Q: The surface this nanobody covers is a patch of helices, strands and loops on ABC-three component system middle component 6, from Lactobacillaceae. Here is the target, possibly one domain of the protein: MTRMRKMLLLDQNKTPQNTVYYLSAVIMGLLAHNDNLDYIELLERLEIQSKRDVNPIFFGLALNFLYLIDKIRLDERGNLHVS

And the starting nanobody: QVQLVESGGGLVRPGGSLRLSCAASGSISSFVYVGWYRQAPGKQRELVARIYRDGSTSYADSVKGRFTISRDNAKNAVYLQMNSLKPEDTAVYYCNALSTEYFIAEYWGQGTQVTVSS

Here is the predicted structure of the unmutated complex.
């Protein structure tokens, strides 16, 4: 195994779980200050705050993680709230 | 997986009308909402109209009185009737829906071009 390959493996620490946990924390913060955002508005604010395009797959995973553990709820008009 | 397919876009003169259609692969009555966004060149995507599960609707101020959103459960489709079209209505129109059947999921169609020009 060359040094180049070992260094590449050691630098690989970006996993979907790390991204999902980070996005989950940011979502909770945004909803705590901006109750009643819809799905699209929340994603837009996430992108503004992170100063980058957010991967929509990881956004969906983070949002649904929070939904499944009852940290957020969705009302009948599609707006999101902290539970 | 839900698919949304738009149709009905085209070129029309000012004052004309178009009817956009959005066909869904899942039951449209199960969505929290189905609606339309539009995006003109160099502008942010903006909400145009929504129809909610209970049949209530909402519209952007710029289209109130000219556009009507409707739903046909038998044809599993949502429509946007656009009357009195203006050049500023020129945009790509996207069908959009929110589902909670299994998880919270946002779906988008491919978009259909509407051009209002002399």
């Amino acid at each position: 195994m060359t040094r180049m390959r070992k260094m590449l493996l050691l630098d690989q620490n970006k996993t979907p779980q790390n991204t999902v946990y980070y996005l989950s924390a940011v979502i909770m913060g945004l909803l705590a200050h901006n109750d009643n955002l819809d799905y699209i508005e929340l994603l837009e604010r996430l992108e503004i705050q992170s100063k980058r395009d957010v991967n929509p797959i990881f956004f969906g995973l983070a949002l649904n993680f929070l939904y499944l553990i009852d940290k957020i709820r969705l009302d009948e008009r599609g707006n999101l709230h902290v539970s | 997986q839900v698919q949304l397919v738009e149709s009905g876009g085209g070129l029309v003169r000012p004052g004309g009308s178009l009817r956009l259609s959005c066909a869904a692969s899942g039951s449209i009555s199960s969505f929290v909402y189905v609606g339309w966004y539009r995006q003109a060149p160099g502008k942010q995507r903006e909400l145009v109209a929504r129809i909610y599960r209970d049949g209530s609707t909402s519209y952007a101020d710029s289209v109130k009185g000219r556009f009507t959103i409707s739903r046909d459960n038998a044809k599993n489709a949502v429509y946007l009737q656009m009357n009195s079209l203006k050049p500023e209505d020129t945009a790509v129109y996207y069908c959009n829906a929110l589902s909670t059947e299994y998880f919270i999921a946002e779906y988008w169609g491919q978009g259909t071009q509407v051009t209002v020009s002399s």

What lies on that patch?

A: The target's Tyr39, Ile40, Leu63, Tyr67 and Leu74 form a largely hydrophobic surface, with polar Asn64 and charged Asp38 and Arg77 alongside. The nanobody's CDR3 loop and framework cover the hydrophobic part, while CDR2 meets the charges. Numbering runs sequentially along each chain, without an antibody scheme.

All structures and outcomes here are computed, not measured, and real binding may differ. Each design makes substitutions in the incumbent, the best nanobody so far.

Q: Is threonine in place of both Phe103 and Ile104 something I'd regret ordering, binding-wise?

A: Probably; predicted binding gets far worse. In CDR3, Ile104 rests against the target's Tyr39, Leu63, Tyr67 and Leu74, and its backbone hydrogen-bonds to Asn64. Thr104 gains a hydrogen bond to Tyr67 but loses Leu74 and the backbone bond, suggesting it is too small and polar here. Position 103 stays marginal.

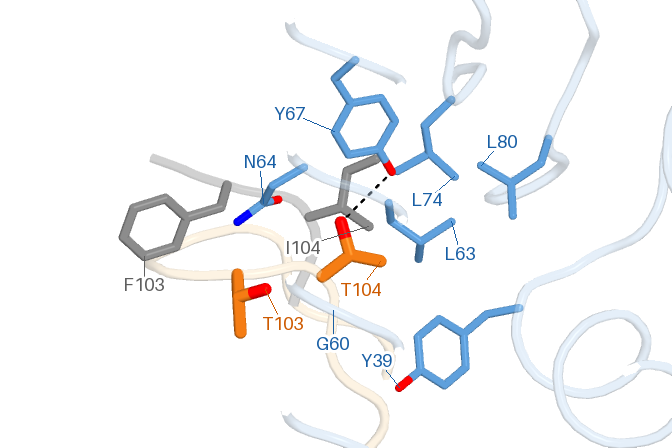
Threonines at 103 and 104 near target Tyr39, Leu63, Asn64 and Tyr67, with old side chains gray, new ones orange and target residues blue. Throughout, dashed lines are the polar contacts of just the one model drawn; the text goes by what most predictions agree on, which may be fewer bonds.

Q: With alanine in place of Tyr52 and threonine in place of Ile104, is the variant a stronger binder?

A: No, it's predicted to be far weaker, and the model cannot place it reliably. Alanine removes the CDR2 ring that lay against the target's Arg77, while threonine again trims the hydrophobic contact in CDR3. Either could be responsible.

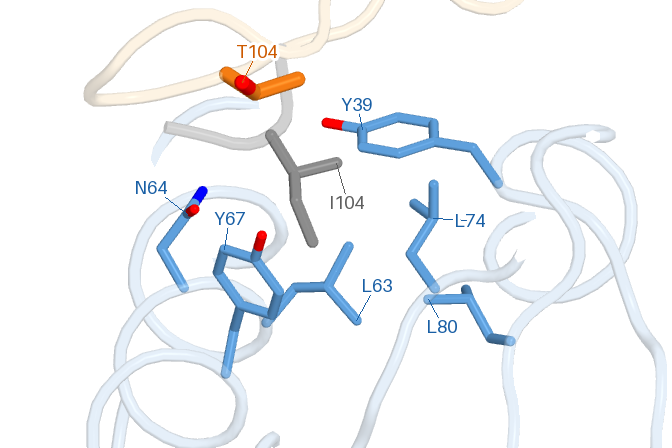
Thr104, laid onto the incumbent's pose, near target Tyr39, Leu63, Tyr67 and Leu74.

Q: Tell me whether glutamate in place of Tyr52, with valine in place of Glu106, affects how the binder binds the target.

A: Predicted strength doesn't appear to change. Glu52 adds a salt bridge to the target's Arg77, but the binder's Ser56 loses its hydrogen bond there. In CDR3, Val106 keeps the target's Tyr39 and gives up Ile40. Gains and losses may cancel, and the starting design remains the incumbent.

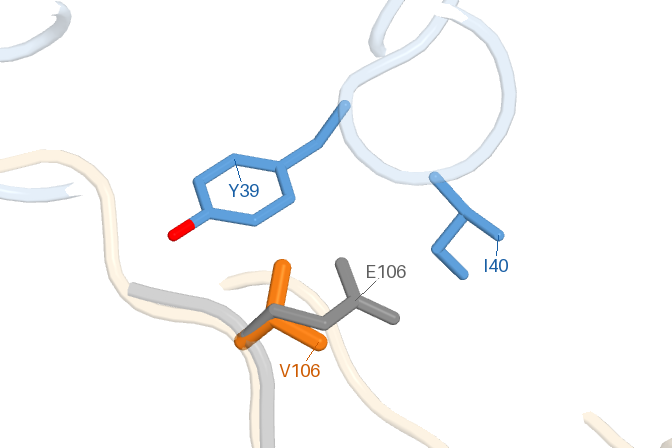
Valine in place of Glu106, beside target Tyr39 and Ile40.

Q: Would I regret ordering isoleucine in place of Asn96, glutamine in place of Phe103, tyrosine in place of Ile104 and leucine in place of Glu106?

A: Probably; predicted binding gets worse. Tyr104 reaches the target's Leu80 but leaves Tyr39, while the other substitutions keep similar contacts. The nanobody shifts, and its framework Trp108 comes off the target's Ile40. The ring may be too bulky for isoleucine's place.

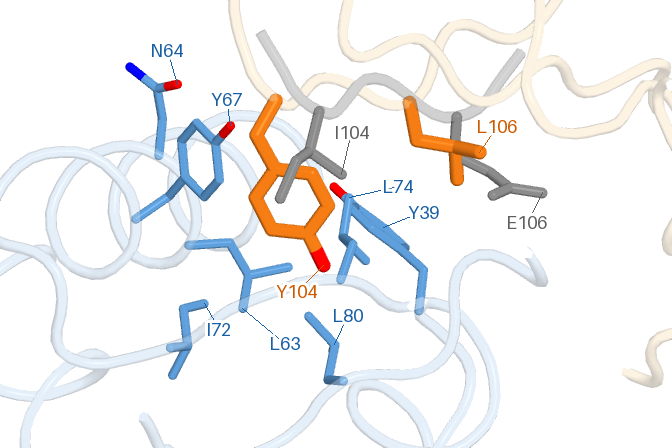
Tyr104 and Leu106 among target Tyr39, Leu63, Tyr67, Leu74 and Leu80.

Q: Is the variant with glutamate in place of both Arg50 and Ser58 a stronger binder?

A: No, it's predicted to be weaker. In CDR2, Arg50 forms a salt bridge with the target's Asp38, and Glu50 puts a like charge there instead. Glu58 gains a bridge to the target's Arg77, apparently too little to offset the repulsion.

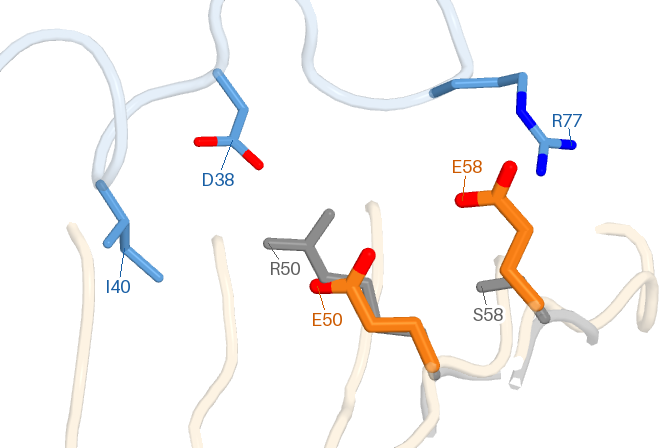
Glu50 and Glu58 with target Asp38 and Arg77.

Q: Tell me whether histidine in place of Arg50, with threonine in place of Phe103, affects binding.

A: It seems to: predicted binding weakens. Histidine, shorter and mostly uncharged, only grazes the target's Asp38. Thr103 makes firmer contact with the target's Asn64 than phenylalanine did, so the missing salt bridge is the likelier cause.

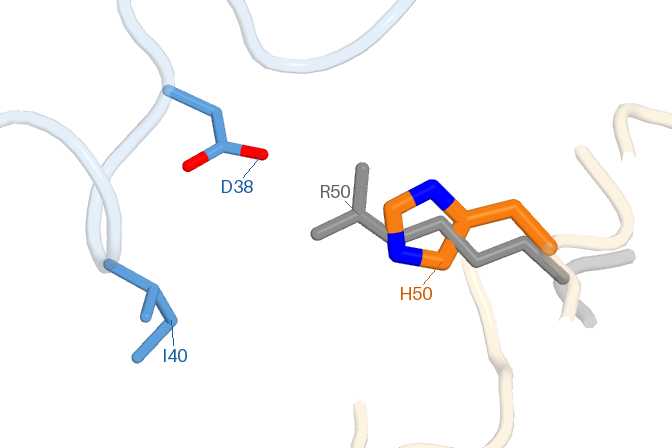
Histidine in place of Arg50, near target Asp38 and Ile40.

Q: Would I regret glutamate in place of both Ser56 and Ile104, leucine in place of Ser58 and glutamine in place of Glu106?

A: Probably; predicted binding is far worse, with no dependable structure. Glu104 would put a charge against the target's Leu63 and Leu74, and burying charge is costly. That is a plausible cause, though the other substitutions could contribute.

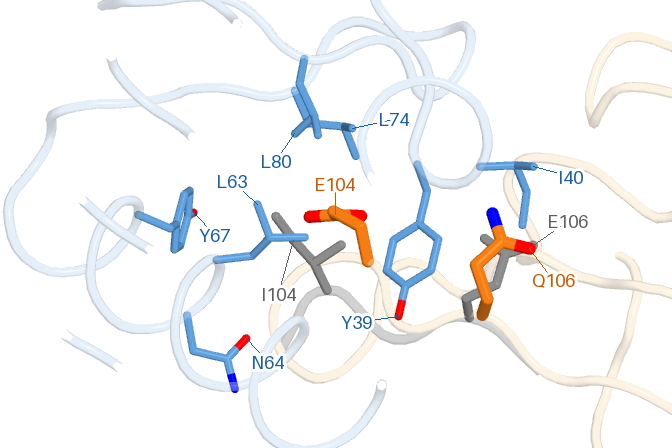
Glu104 and Gln106 with target Tyr39, Ile40, Leu63 and Leu74.

Q: Does tryptophan in place of Tyr33, with proline in place of Glu106, make a stronger binder?

A: Yes, stronger by prediction, and this becomes the incumbent. In CDR1, Tyr33 only skimmed the target, whereas the larger Trp33 settles against its Ile40. Pro106 keeps the target's Tyr39, drops Ile40 and may stiffen CDR3. Either substitution could supply the gain.

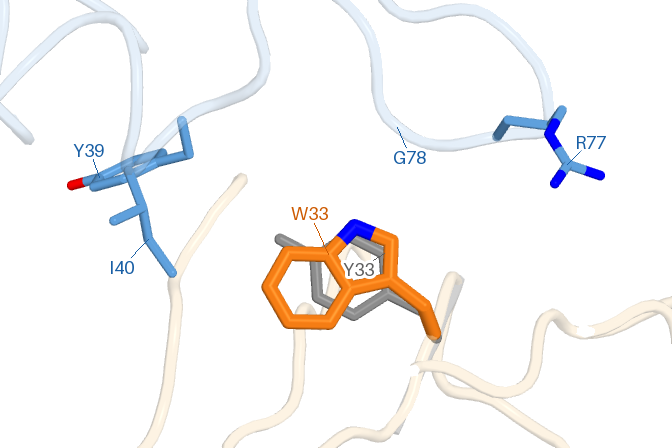
Tryptophan in place of Tyr33, near target Tyr39, Ile40, Arg77 and Gly78.

Q: Tell me whether histidine in place of Trp33, with lysine in place of Arg53, affects binding.

A: It seems to: modelled binding weakens. His33 loses the target's Ile40 and merely brushes Arg77. Neither residue at 53, in CDR2, makes a lasting contact, which points to the value of the large ring at 33.

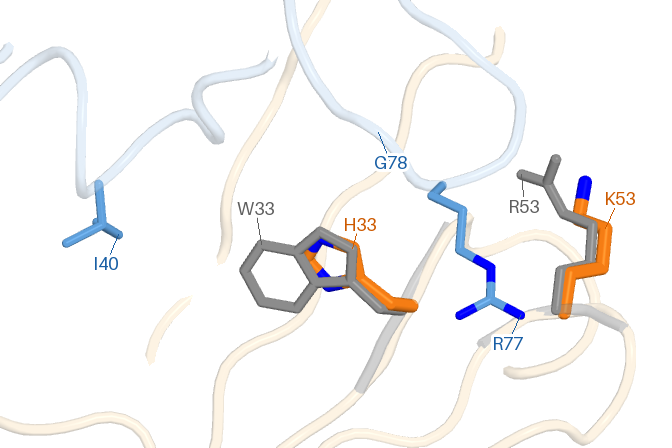
Histidine in place of Trp33, near target Ile40, Arg77 and Gly78.

Q: Is arginine in place of Asn96, with glutamine in place of Phe103, an order I'd regret?

A: Probably; predicted binding gets far worse, and the pose is uncertain. Asn96 in CDR3 only grazed the target's Ile40, as Phe103 did its Asn64, so the old contacts explain little. A long, charged arginine may fit poorly beside Ile40.

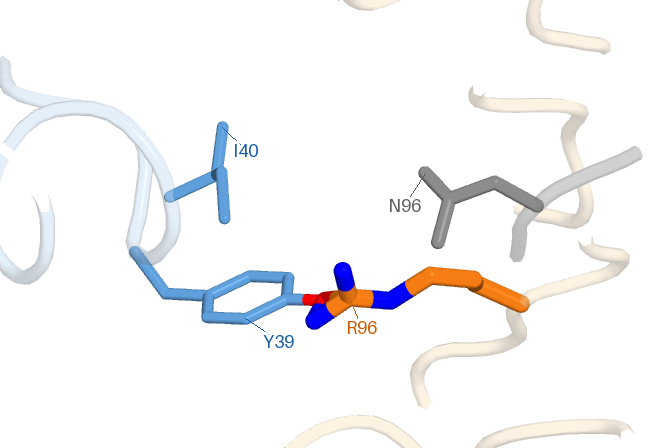
Arginine in place of Asn96, near target Tyr39 and Ile40.

Q: Is the variant with valine in place of Arg50 and tryptophan in place of Ser56 stronger?

A: No, it's expected to bind far more weakly. Val50 cannot pair with the target's Asp38, and the nanobody shifts. Trp56 lies against the target's Arg77 where serine made a hydrogen bond, and the binder's Asp54 gains a salt bridge there. Again, contacts with Arg77 seem not to compensate for losing Asp38.

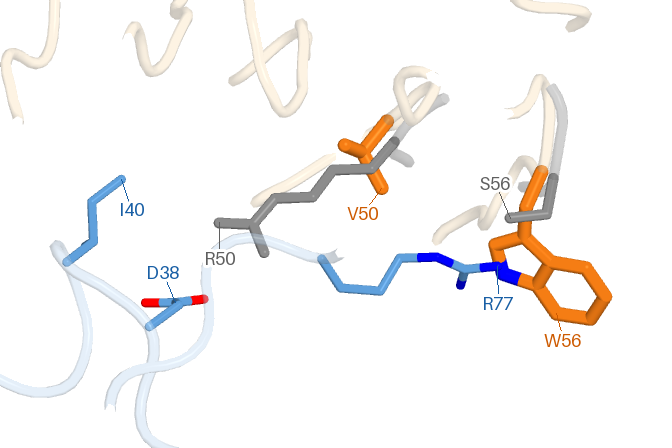
Val50 and Trp56 with target Asp38, Ile40 and Arg77.

Q: Tell me whether valine in place of Tyr52, with isoleucine in place of Asn96, affects binding.

A: It seems to: predicted binding weakens. Val52 still meets the target's Arg77, Ile96 presses on its Ile40, and framework Arg45 gains its Glu44. But the binder's Trp33 leaves Ile40 and Arg50 loses its salt bridge, so new contacts may displace more useful ones.

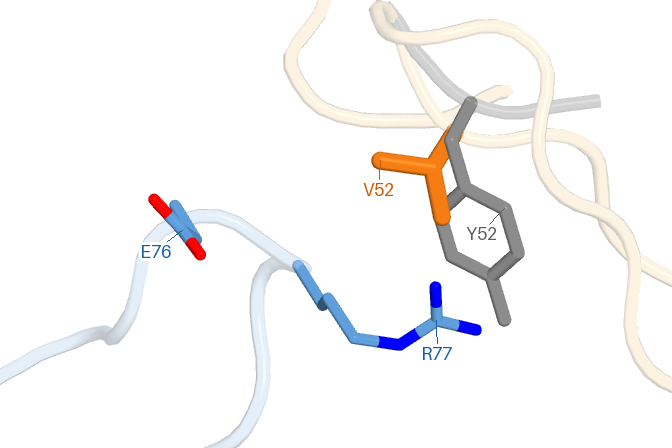
Valine in place of Tyr52, beside target Glu76 and Arg77.

Q: Would I regret ordering isoleucine in place of both Ser56 and Thr57?

A: No, it improves predicted binding and becomes the incumbent. Ile56 trades a hydrogen bond for packing against the target's Arg77, whose long stem can suit a hydrophobic neighbor. The binder's Asp54 now pairs with Arg77, and Trp33 extends onto the target's Asp38 and Gly78. Ile57, also in CDR2, has no steady contact, so any contribution is presumably indirect.

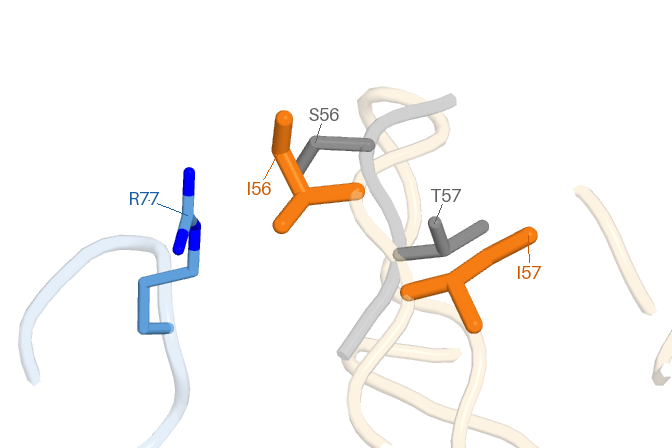
Isoleucines at 56 and 57 with target Arg77.

Q: Does serine in place of Asp54, with glycine in place of Pro106, give a stronger binder?

A: No, it's predicted to be far weaker, with no convincing pose. Serine removes the charge that paired with the target's Arg77. Glycine removes the ring that met its Tyr39 and may loosen CDR3. The two effects cannot be separated.

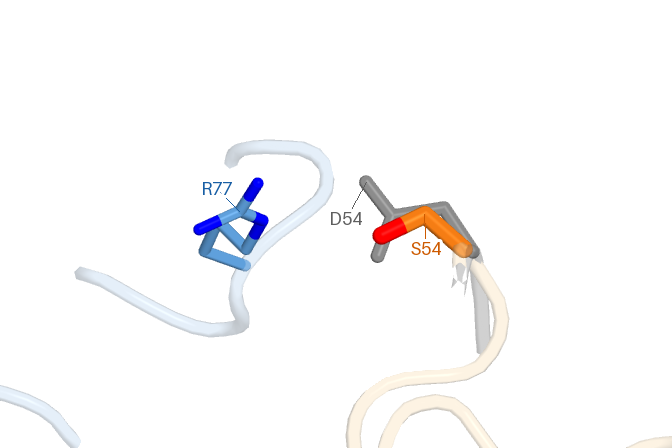
Ser54, laid onto the incumbent's pose, near target Arg77.

Q: Tell me whether proline in place of Leu98, with tryptophan in place of Phe103, affects binding.

A: It seems to: predicted binding weakens greatly. Pro98 in CDR3 still touches the target's Tyr39, while Trp103 spreads over Leu63, Asn64, Tyr67, Leu74 and Leu80. The nanobody moves, taking its Ile104 off Tyr39 and its Ile56 off Arg77. Tryptophan may compete for Ile104's site, or proline may distort the loop.

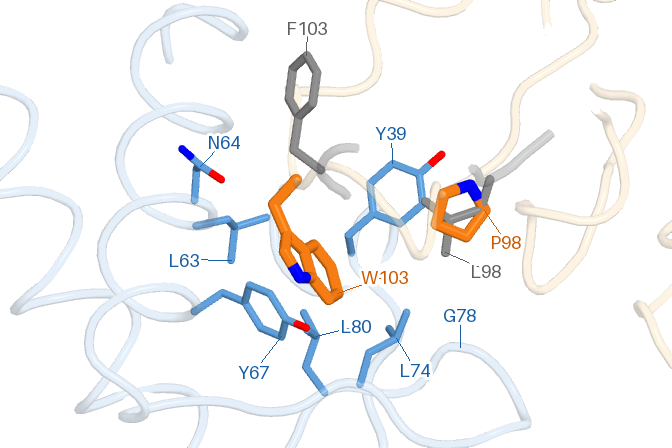
Trp103 and Pro98 with target Tyr39, Leu63, Tyr67 and Leu74.

Q: Would I regret glutamate in place of Asp54, with threonine in place of Ile104?

A: Probably; computed binding gets far worse. Glu54 preserves the salt bridge to the target's Arg77, but Thr104 retains only a faint touch on its Tyr39. The pose changes, and the binder's Phe103 moves onto the target's Leu63 and Tyr67. Losing isoleucine is the likelier cause.

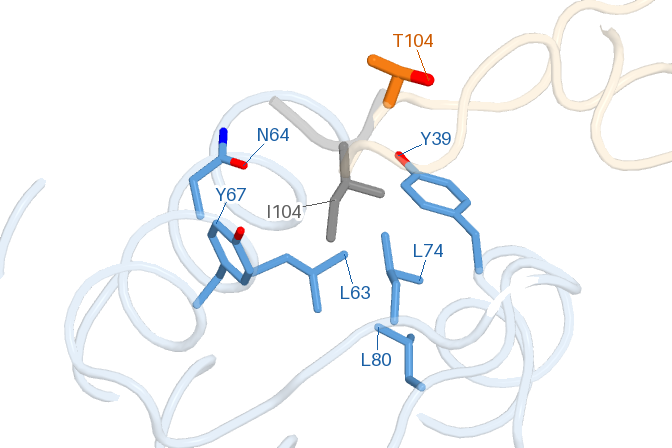
Threonine in place of Ile104, near target Tyr39, Leu63, Tyr67 and Leu74.

Q: Is the variant with asparagine in place of Arg50 and tyrosine in place of Phe103 stronger?

A: No, it's predicted to be far weaker. Tyr103 stays as marginal as phenylalanine, but Asn50 loses the target's Asp38, and the binder's Trp33 comes away from Asp38, Ile40 and Gly78. The salt bridge may also help seat that ring.

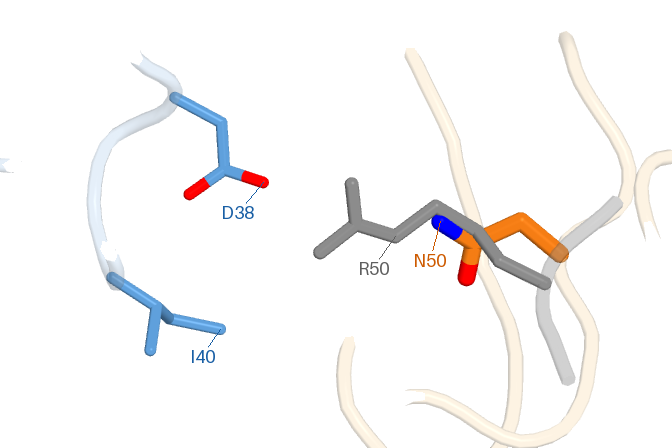
Asparagine in place of Arg50, near target Asp38 and Ile40.

Q: Tell me whether glycine in place of Glu101, valine in place of Tyr102, and threonine in place of both Phe103 and Ala105 affect binding.

A: They seem to: predicted binding improves, making this the incumbent. Positions 101 and 102 had no stable contact. Now Gly101's backbone hydrogen-bonds to the target's Tyr67, and Val102 brushes Tyr67 and Leu68. Thr103 sits against the target's Asn64, Ile104 regains its Leu63, and Thr105 makes no steady contact. Smaller side chains may let CDR3 lie closer, though no substitution can be credited alone.

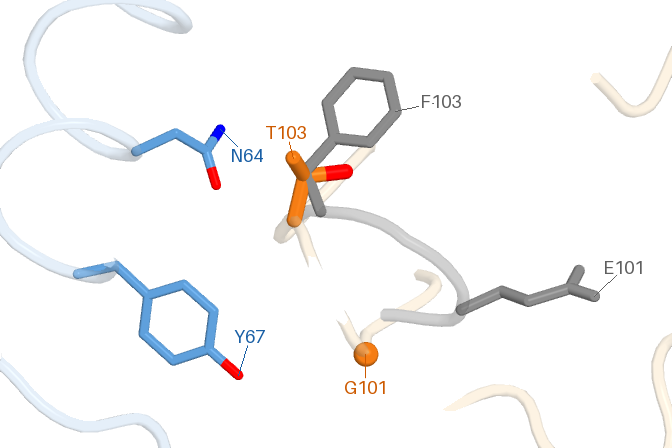
Thr103 and Gly101 with target Asn64 and Tyr67.

Q: Is leucine in place of Val32, with asparagine in place of Leu98, something I'd regret ordering?

A: Probably; predicted binding is far worse, and the placement is unreliable. Asn98 puts a polar group where leucine met the target's Tyr39. Val32 in CDR1 only skirted the target's Leu74 and the loop around Arg77, which a larger leucine might crowd.

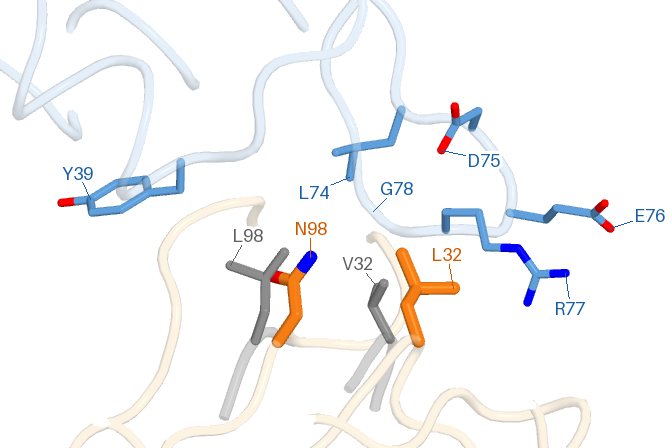
Leu32 and Asn98 with target Tyr39, Leu74, Arg77 and Gly78.

Q: Which design is best overall?

A: The one carrying Trp33, Ile56, Ile57, Gly101, Val102, Thr103, Thr105 and Pro106, with a confidently modelled interface and far better predicted binding than the start: QVQLVESGGGLVRPGGSLRLSCAASGSISSFVWVGWYRQAPGKQRELVARIYRDGIISYADSVKGRFTISRDNAKNAVYLQMNSLKPEDTAVYYCNALSTGVTITPYWGQGTQVTVSS

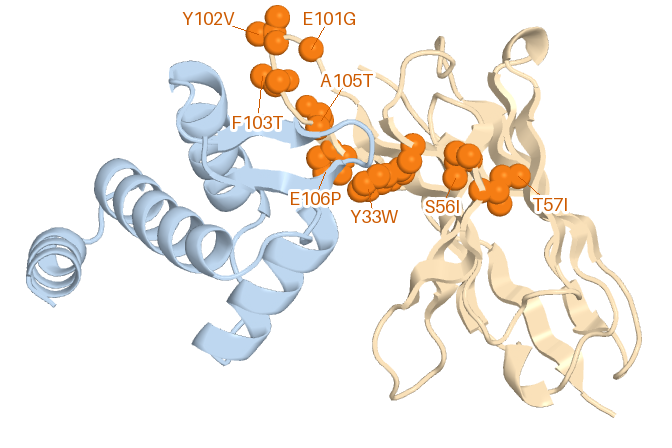
The final complex, target pale blue and binder pale orange, with side chains that differ from the start as orange spheres.

Q: What does this target want from a binder?

A: The predictions favor isoleucine at binder position 104, against the target's Tyr39, Leu63, Tyr67 and Leu74, and arginine at 50, paired with its Asp38. Every design replacing either fares worse, though always alongside other substitutions.

They also favor a large aromatic at 33, which joins the binder's Tyr37 and Trp108 around the target's Ile40, and nonpolar Leu98 and Pro106 against its Tyr39. The target's Arg77 suits an acid at 54 with packing from Tyr52 and Ile56. Compact residues at 101 to 103 appear to bring CDR3 close to the target's Asn64 and Tyr67.

The predictions argue against polar, charged or bulky replacements at 104, an acid facing the target's Asp38, and extra contacts that cost the Arg50 salt bridge or unseat Ile104.